The starting design is a nanobody (VHH) modelled against a peptidyl-prolyl cis-trans isomerase from Enterobacteriaceae, which it meets mainly through CDR2. Every structure and outcome here is a computational prediction, not an experimental measurement.

Target sequence: MSNSPPSDGKRYQEEFAKQKGVILSQGAYSRIDSLGEGKINDDDIVTVTIKEMLTDGTVINDMAAEDKVLAQKLKTYPPIFLAAIRRLENHGTVTIVIPAERAYGAEGRPPKIPPGATMVYSVSIIDAVAATPSA

Starting nanobody: QVQLQESGGGLVQPGGSLRLSCAASGRTKSSNNDSWFRQAPGKEREFVAVAFWFLPLGFYADSVQGRFTVSRDDAKNTVYLQMNSLKPEDTAVYYCAIYGESENKSEYDYWGQGTQVTVSS

Predicted complex (target, then binder):
Amino acid sequence: MSNSPPSDGKRYQEEFAKQKGVILSQGAYSRIDSLGEGKINDDDIVTVTIKEMLTDGTVINDMAAEDKVLAQKLKTYPPIFLAAIRRLENHGTVTIVIPAERAYGAEGRPPKIPPGATMVYSVSIIDAVAATPSA
Amino acid sequence: QVQLQESGGGLVQPGGSLRLSCAASGRTKSSNNDSWFRQAPGKEREFVAVAFWFLPLGFYADSVQGRFTVSRDDAKNTVYLQMNSLKPEDTAVYYCAIYGESENKSEYDYWGQGTQVTVSS
């Protein structure tokens, strides 16, 4: 019999979707892991770290481990990430599960990302600050 | 400062393909995102695709998902948009834009002048 749980991306996605508080938006599922504190707005500069994983927990990329952040106005984040980050308050963390069709597709990205992989992302807000108006 | 130059536009039949390029010069720090937008006559500029600097994954508007692919060549400081299965609805001026290169992180800092893509019989 198969020895590959939880390598079944579709099953992982289905089980994730059943969890409390998970919503579907922009073709991806998200779950708030920690709400944070302090309202964030679309015009705020939101600084995040992102961790990219396979469904078995294999880490593909980890911004925090590389001392890297992504900082930009919230409303300019790509649609899937924008929808998920908007659910948070400052310093919150959200998990996003992206089906292969919206991620690396049937081809994957060898050698690290297999064909048809469902991808898992953990996004943490490091800080959110109001954008400074141009003088 | 940063200057962006799009190329690769043109006239193509429905179902055809084009590859747009966006060469950047004058970058002083790592970009956060390299994005493509488009604007058809009489319409607002709309998002098409974005490439993260850190992740190889591209993100796309629903209207182009599965047909367009964004990619980067960091050695050439160039971003590409491969457009396949083109439709008349894809007719627009395509712009590349960079976010986060200036001290003011409140908006897209730099835009190219655009390249025309026309999909017609």

Numbering is sequential along each chain. In CDR2, Phe52 and Phe59 rest on a hydrophobic patch around the target's Pro78 and Phe81, while Pro56 and Leu57 lie against its Tyr104. CDR3 reaches the target's Ile45, Gln72, Lys73 and Thr76, and the binder's framework Asp62 forms a salt bridge with the target's Arg102.

## Candidate 1: F59H

F59H is strongly disfavored by the calculation. The binder's Phe59 sits against the target's Pro78, Ile80 and Phe81, and with histidine there the nanobody cannot be placed reliably. A polar ring probably suits this nonpolar patch poorly.

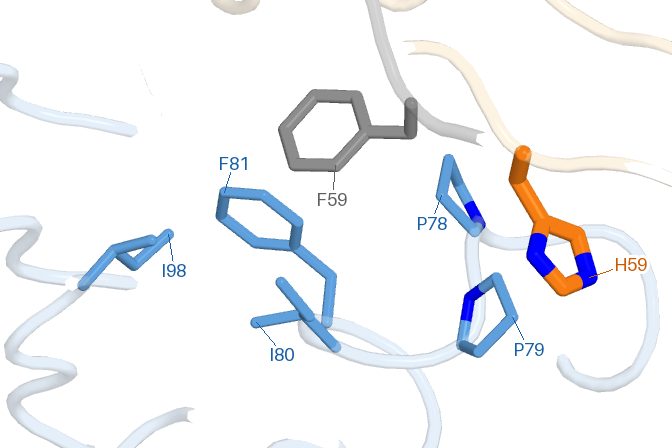
F59H beside the target's Pro78, Ile80 and Phe81, with the old side chain gray, the new one orange and target residues blue. These views use one predicted model apiece and draw its polar contacts as dashes; the text follows the consensus of the predictions, so the two can differ.

## Candidate 2: W53F

W53F ranks lower than the starting design. The binder's Trp53 lies against the target's Lys68, whereas phenylalanine finds no lasting partner, perhaps because its smaller ring falls short. Contacts also rearrange elsewhere, and the binder's Tyr99 loses its hydrogen bond to the backbone of the target's Lys73.

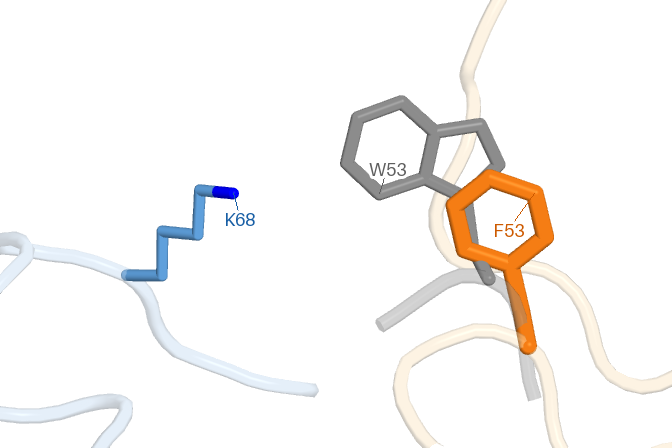
W53F with the target's Lys68.

## Candidate 3: N33R+F54D+K105F

With N33R+F54D+K105F, the modelled interface deteriorates sharply. Originally, Asn33 hydrogen-bonds to the target's Gln72, Phe54 covers its Asn61, Asp62, Met63 and Glu66, and Lys105 touches its Ile45. The mutant has no dependable placement. An aspartate beside two acidic target residues may be repelled, but the three effects cannot be separated.

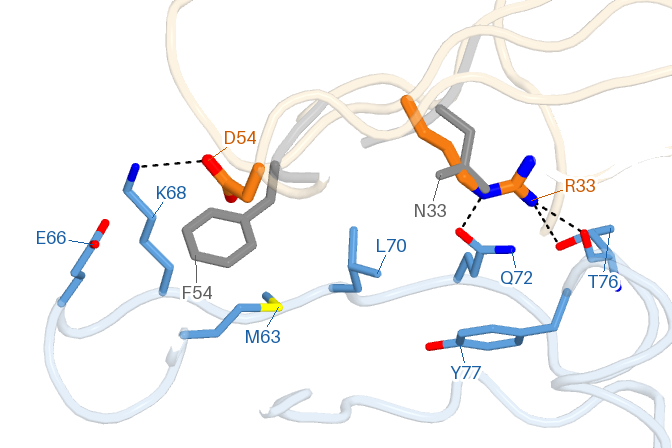
F54D and N33R among target residues including Met63, Glu66 and Gln72.

## Candidate 4: N33I

N33I is predicted to be harmful. This CDR1 position trades its hydrogen bond to the target's Gln72 for nonpolar contact with Leu70, and the binder's Tyr108 leaves the target's Thr76. The new packing apparently does not repay these losses.

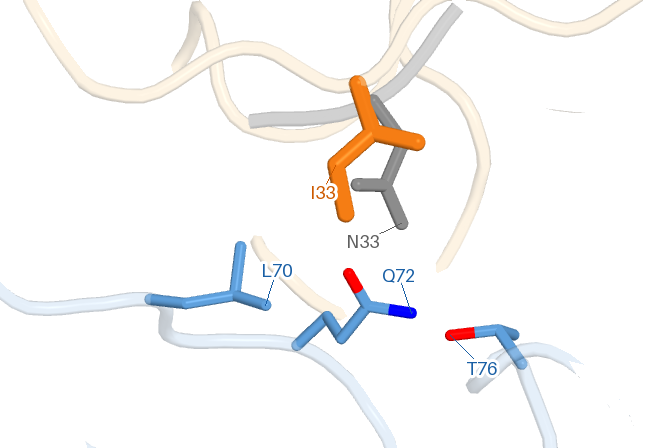
N33I near the target's Leu70, Gln72 and Thr76.

## Candidate 5: P56S+L57D+F59L

P56S+L57D+F59L ranks far below the starting design. The original CDR2 residues span the target from Tyr104 and Arg109 to the Phe81 patch, and no reliable placement survives their replacement. Loosening the loop or putting charge on a hydrophobic surface could be responsible, but this candidate isolates no single mutation.

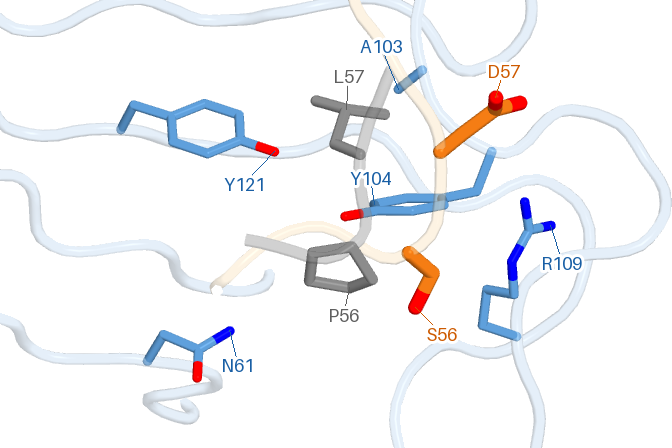
L57D and P56S with target residues including Ala103, Tyr104, Arg109 and Tyr121.

## Candidate 6: L57P

L57P is predicted to be highly deleterious. The binder's Leu57 nestles among the target's Ala103, Tyr104 and Tyr121, while the proline variant yields no trustworthy complex. Proline has less reach, restricts the backbone and lacks an amide hydrogen, any of which could upset the loop.

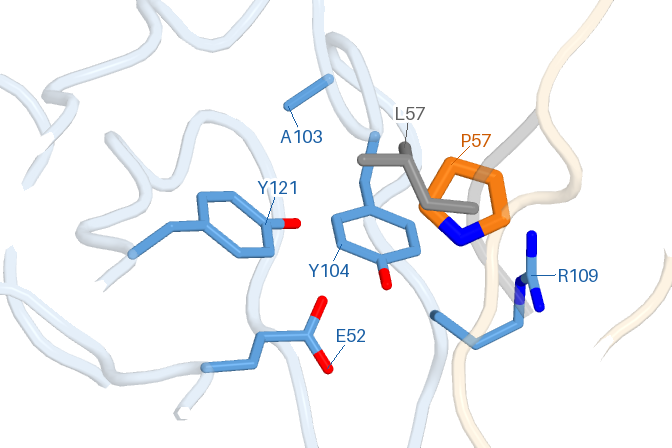
L57P beside the target's Ala103, Tyr104 and Tyr121.

## Candidate 7: L57E

The calculation disfavors L57E. The nanobody adopts a different pose, in which Glu57 touches the target's Pro79 and forms a salt bridge with its Arg102. That pairing seems a poor substitute for leucine's fit between the target's tyrosines: a new salt bridge need not mean a better interface.

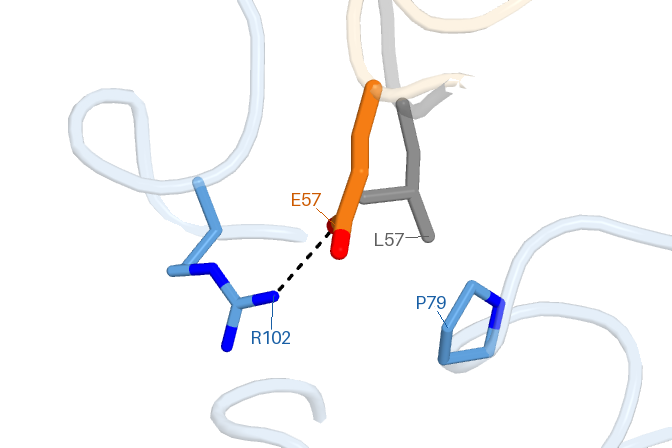
L57E with the target's Pro79 and Arg102, the old binder overlaid on the new pose.

## Candidate 8: Y99S

Under Y99S the modelled interface deteriorates. Tyr99 in CDR3 leans on the target's Gln72 and Lys73 and hydrogen-bonds to the latter's backbone. Serine touches only the target's Thr76, which the binder's Tyr108 no longer reaches. The position probably benefits from the bulk of a ring.

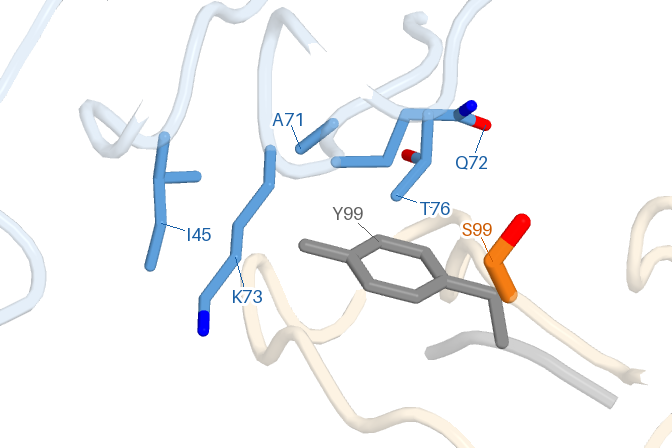
Y99S near the target's Gln72, Lys73 and Thr76.

## Candidate 9: S106T

S106T is predicted to be neutral, so the starting design remains the best design so far. The backbone of Ser106 in CDR3 hydrogen-bonds to the target's Lys73, whereas threonine touches its Ser134. The binder's Gln65 also loses a hydrogen bond to the backbone of the target's Glu101. These changes may be minor, or may cancel.

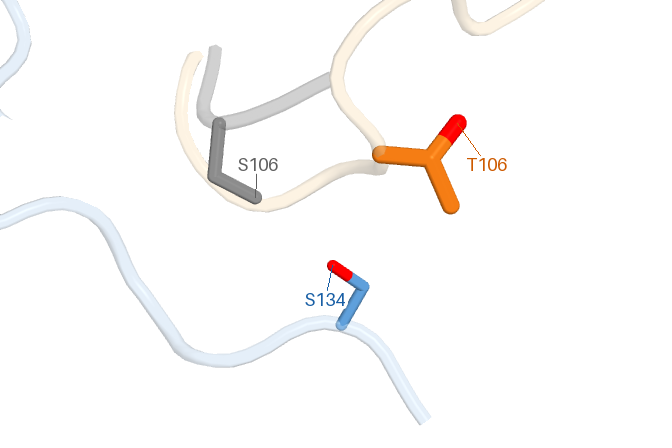
S106T with the target's Ser134, the old binder overlaid on the new pose.

## Candidate 10: F54Y

F54Y is favored by the calculation and is carried forward. Phe54 in CDR2 contacts the target's Asn61, Asp62, Met63 and Glu66, of which tyrosine keeps only Met63 in this model. Nearby, the binder's Phe52, Trp53 and Phe59 gain the target's Ile50, Leu70 and Pro79 respectively, while CDR3 loses contacts. A hydroxyl plausibly suits this polar, acidic surface, although these contacts do not clearly explain the gain.

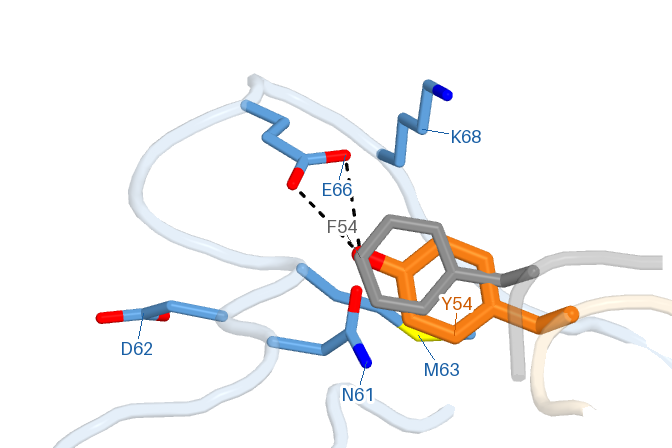
F54Y beside the target's Asn61, Asp62, Met63, Glu66 and Lys68.

## Candidate 11: Y99F

Adding Y99F improves the modelled interface, and the best design so far becomes F54Y+Y99F. Both rings touch the target's Thr76, but the pose shifts. The binder's Asn32 now meets the target's Leu70 and hydrogen-bonds to its Gln72 and Ala71 backbone, while CDR2 gives up some packing. Read alongside Y99S, this suggests that the ring matters and the hydroxyl is dispensable.

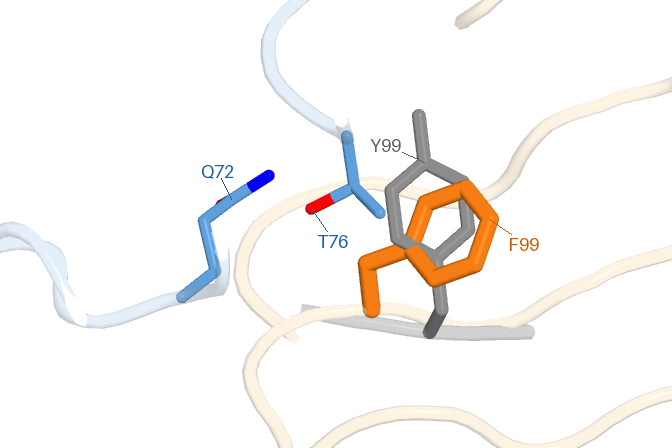
Y99F with the target's Gln72 and Thr76.

## Candidate 12: E107G

E107G ranks far lower than the best design so far. Glu107 in CDR3 has no persistent target contact, and glycine only grazes the target's Ile45 and Lys73. The binder's Asn32 loses its packing and hydrogen bonds, despite gains elsewhere. Glycine's flexibility may unsettle the loop, so even a residue without a partner can matter.

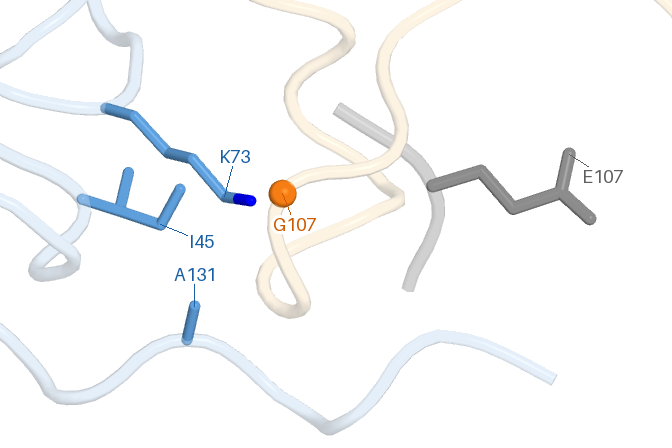
E107G with the target's Ile45, Lys73 and Ala131, the old binder overlaid on the new pose.

## Candidate 13: D109E

D109E is predicted to be deleterious. In the best design so far, Asp109 of CDR3 forms a salt bridge with the target's Lys73. Glutamate keeps the charge but loses the contact, and the binder's Asn32 disengages too. The bridge appears to depend on side-chain length.

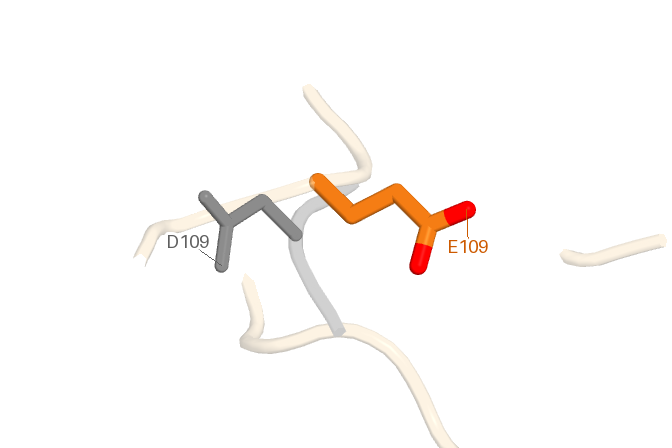
D109E, with the old binder overlaid on the new pose and no target residue close enough to draw.

## Candidate 14: S106R

S106R is heavily disfavored by the calculation. Ser106 in CDR3 now has no stable target contact, and arginine makes none either. The binder's Asn32 loses its hydrogen bond to the target's Gln72, but the contacts do not explain so large a drop.

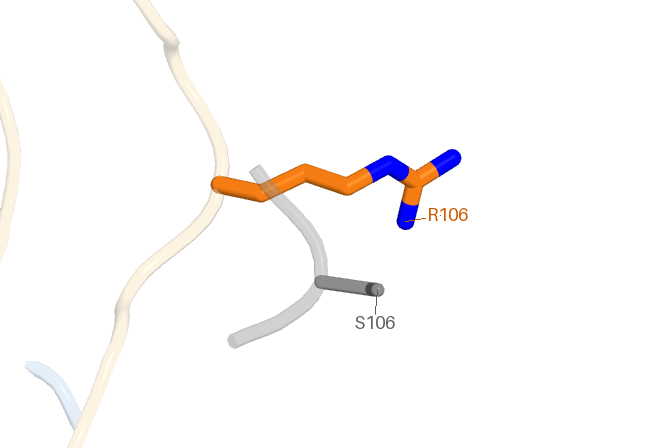
S106R, with the old binder overlaid on the new pose and no target residue within drawing range.

## Candidate 15: F59L+G100A+Y108W

F59L+G100A+Y108W is predicted to be beneficial, and all three mutations are kept. The binder's Leu59 preserves contact with the target's Ile80 and Phe81, while Ala100 drops glycine's faint touch on the target's Ala71 and Gln72. Where Tyr108 meets only the target's Ile45, tryptophan also covers its Gln72 and Lys73. The binder's Asn32 disengages as its Asn33 and Trp53 gain packing.

The broader ring may help, but no mutation can be credited alone. F59L also appears in candidate 5, so a disfavored combination does not condemn each member.

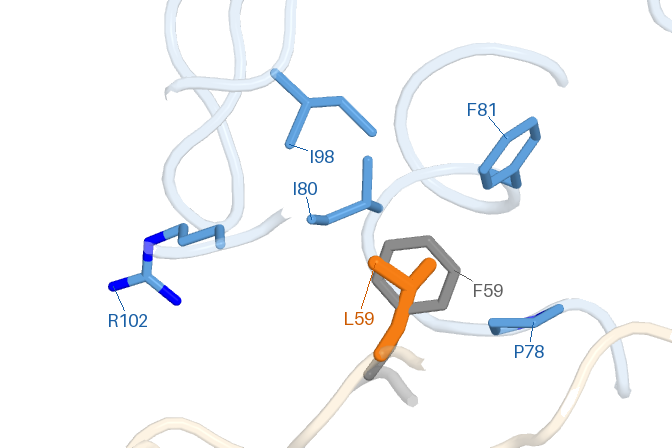
F59L beside the target's Pro78, Ile80 and Phe81.

## What the predictions favor

The best design overall, F54Y+F59L+Y99F+G100A+Y108W, ranks far higher than the start, and its interface is predicted with confidence.

Final nanobody: QVQLQESGGGLVQPGGSLRLSCAASGRTKSSNNDSWFRQAPGKEREFVAVAFWYLPLGLYADSVQGRFTVSRDDAKNTVYLQMNSLKPEDTAVYYCAIFAESENKSEWDYWGQGTQVTVSS

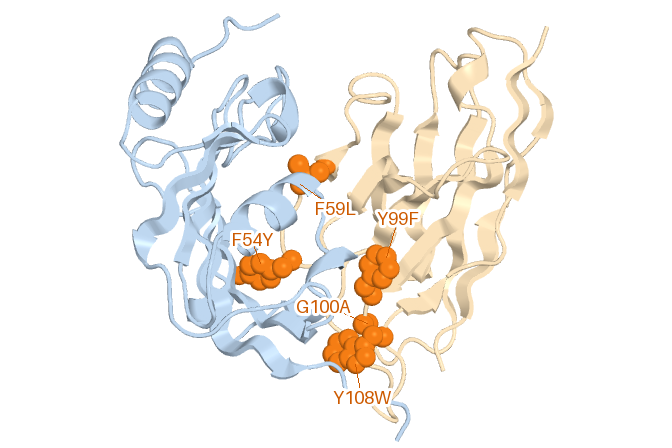
The whole final complex, with the target pale blue, the binder pale orange and side chains that differ from the start as orange spheres.

The predictions favor a largely hydrophobic CDR2 as the core of the interface. Phe52 and a nonpolar residue at 59 cover the target's Phe81 patch, Trp53 reaches its Lys68, and Pro56 and Leu57 fit against its Tyr104. Binder position 54 prefers tyrosine, which in the final model hydrogen-bonds to the target's Glu66 and Asp62 backbone.

In CDR3, the favored arrangement has aromatic rings at 99 and 108 around the target's Gln72, with a short acidic Asp109 pairing with its Lys73. The binder's framework Asp62 retains the salt bridge to the target's Arg102. The calculations argue against histidine at binder position 59, an acid or proline at 57, smaller side chains such as Phe53 or Ser99, isoleucine at 33, arginine at 106, glycine at 107 and a longer acid at 109.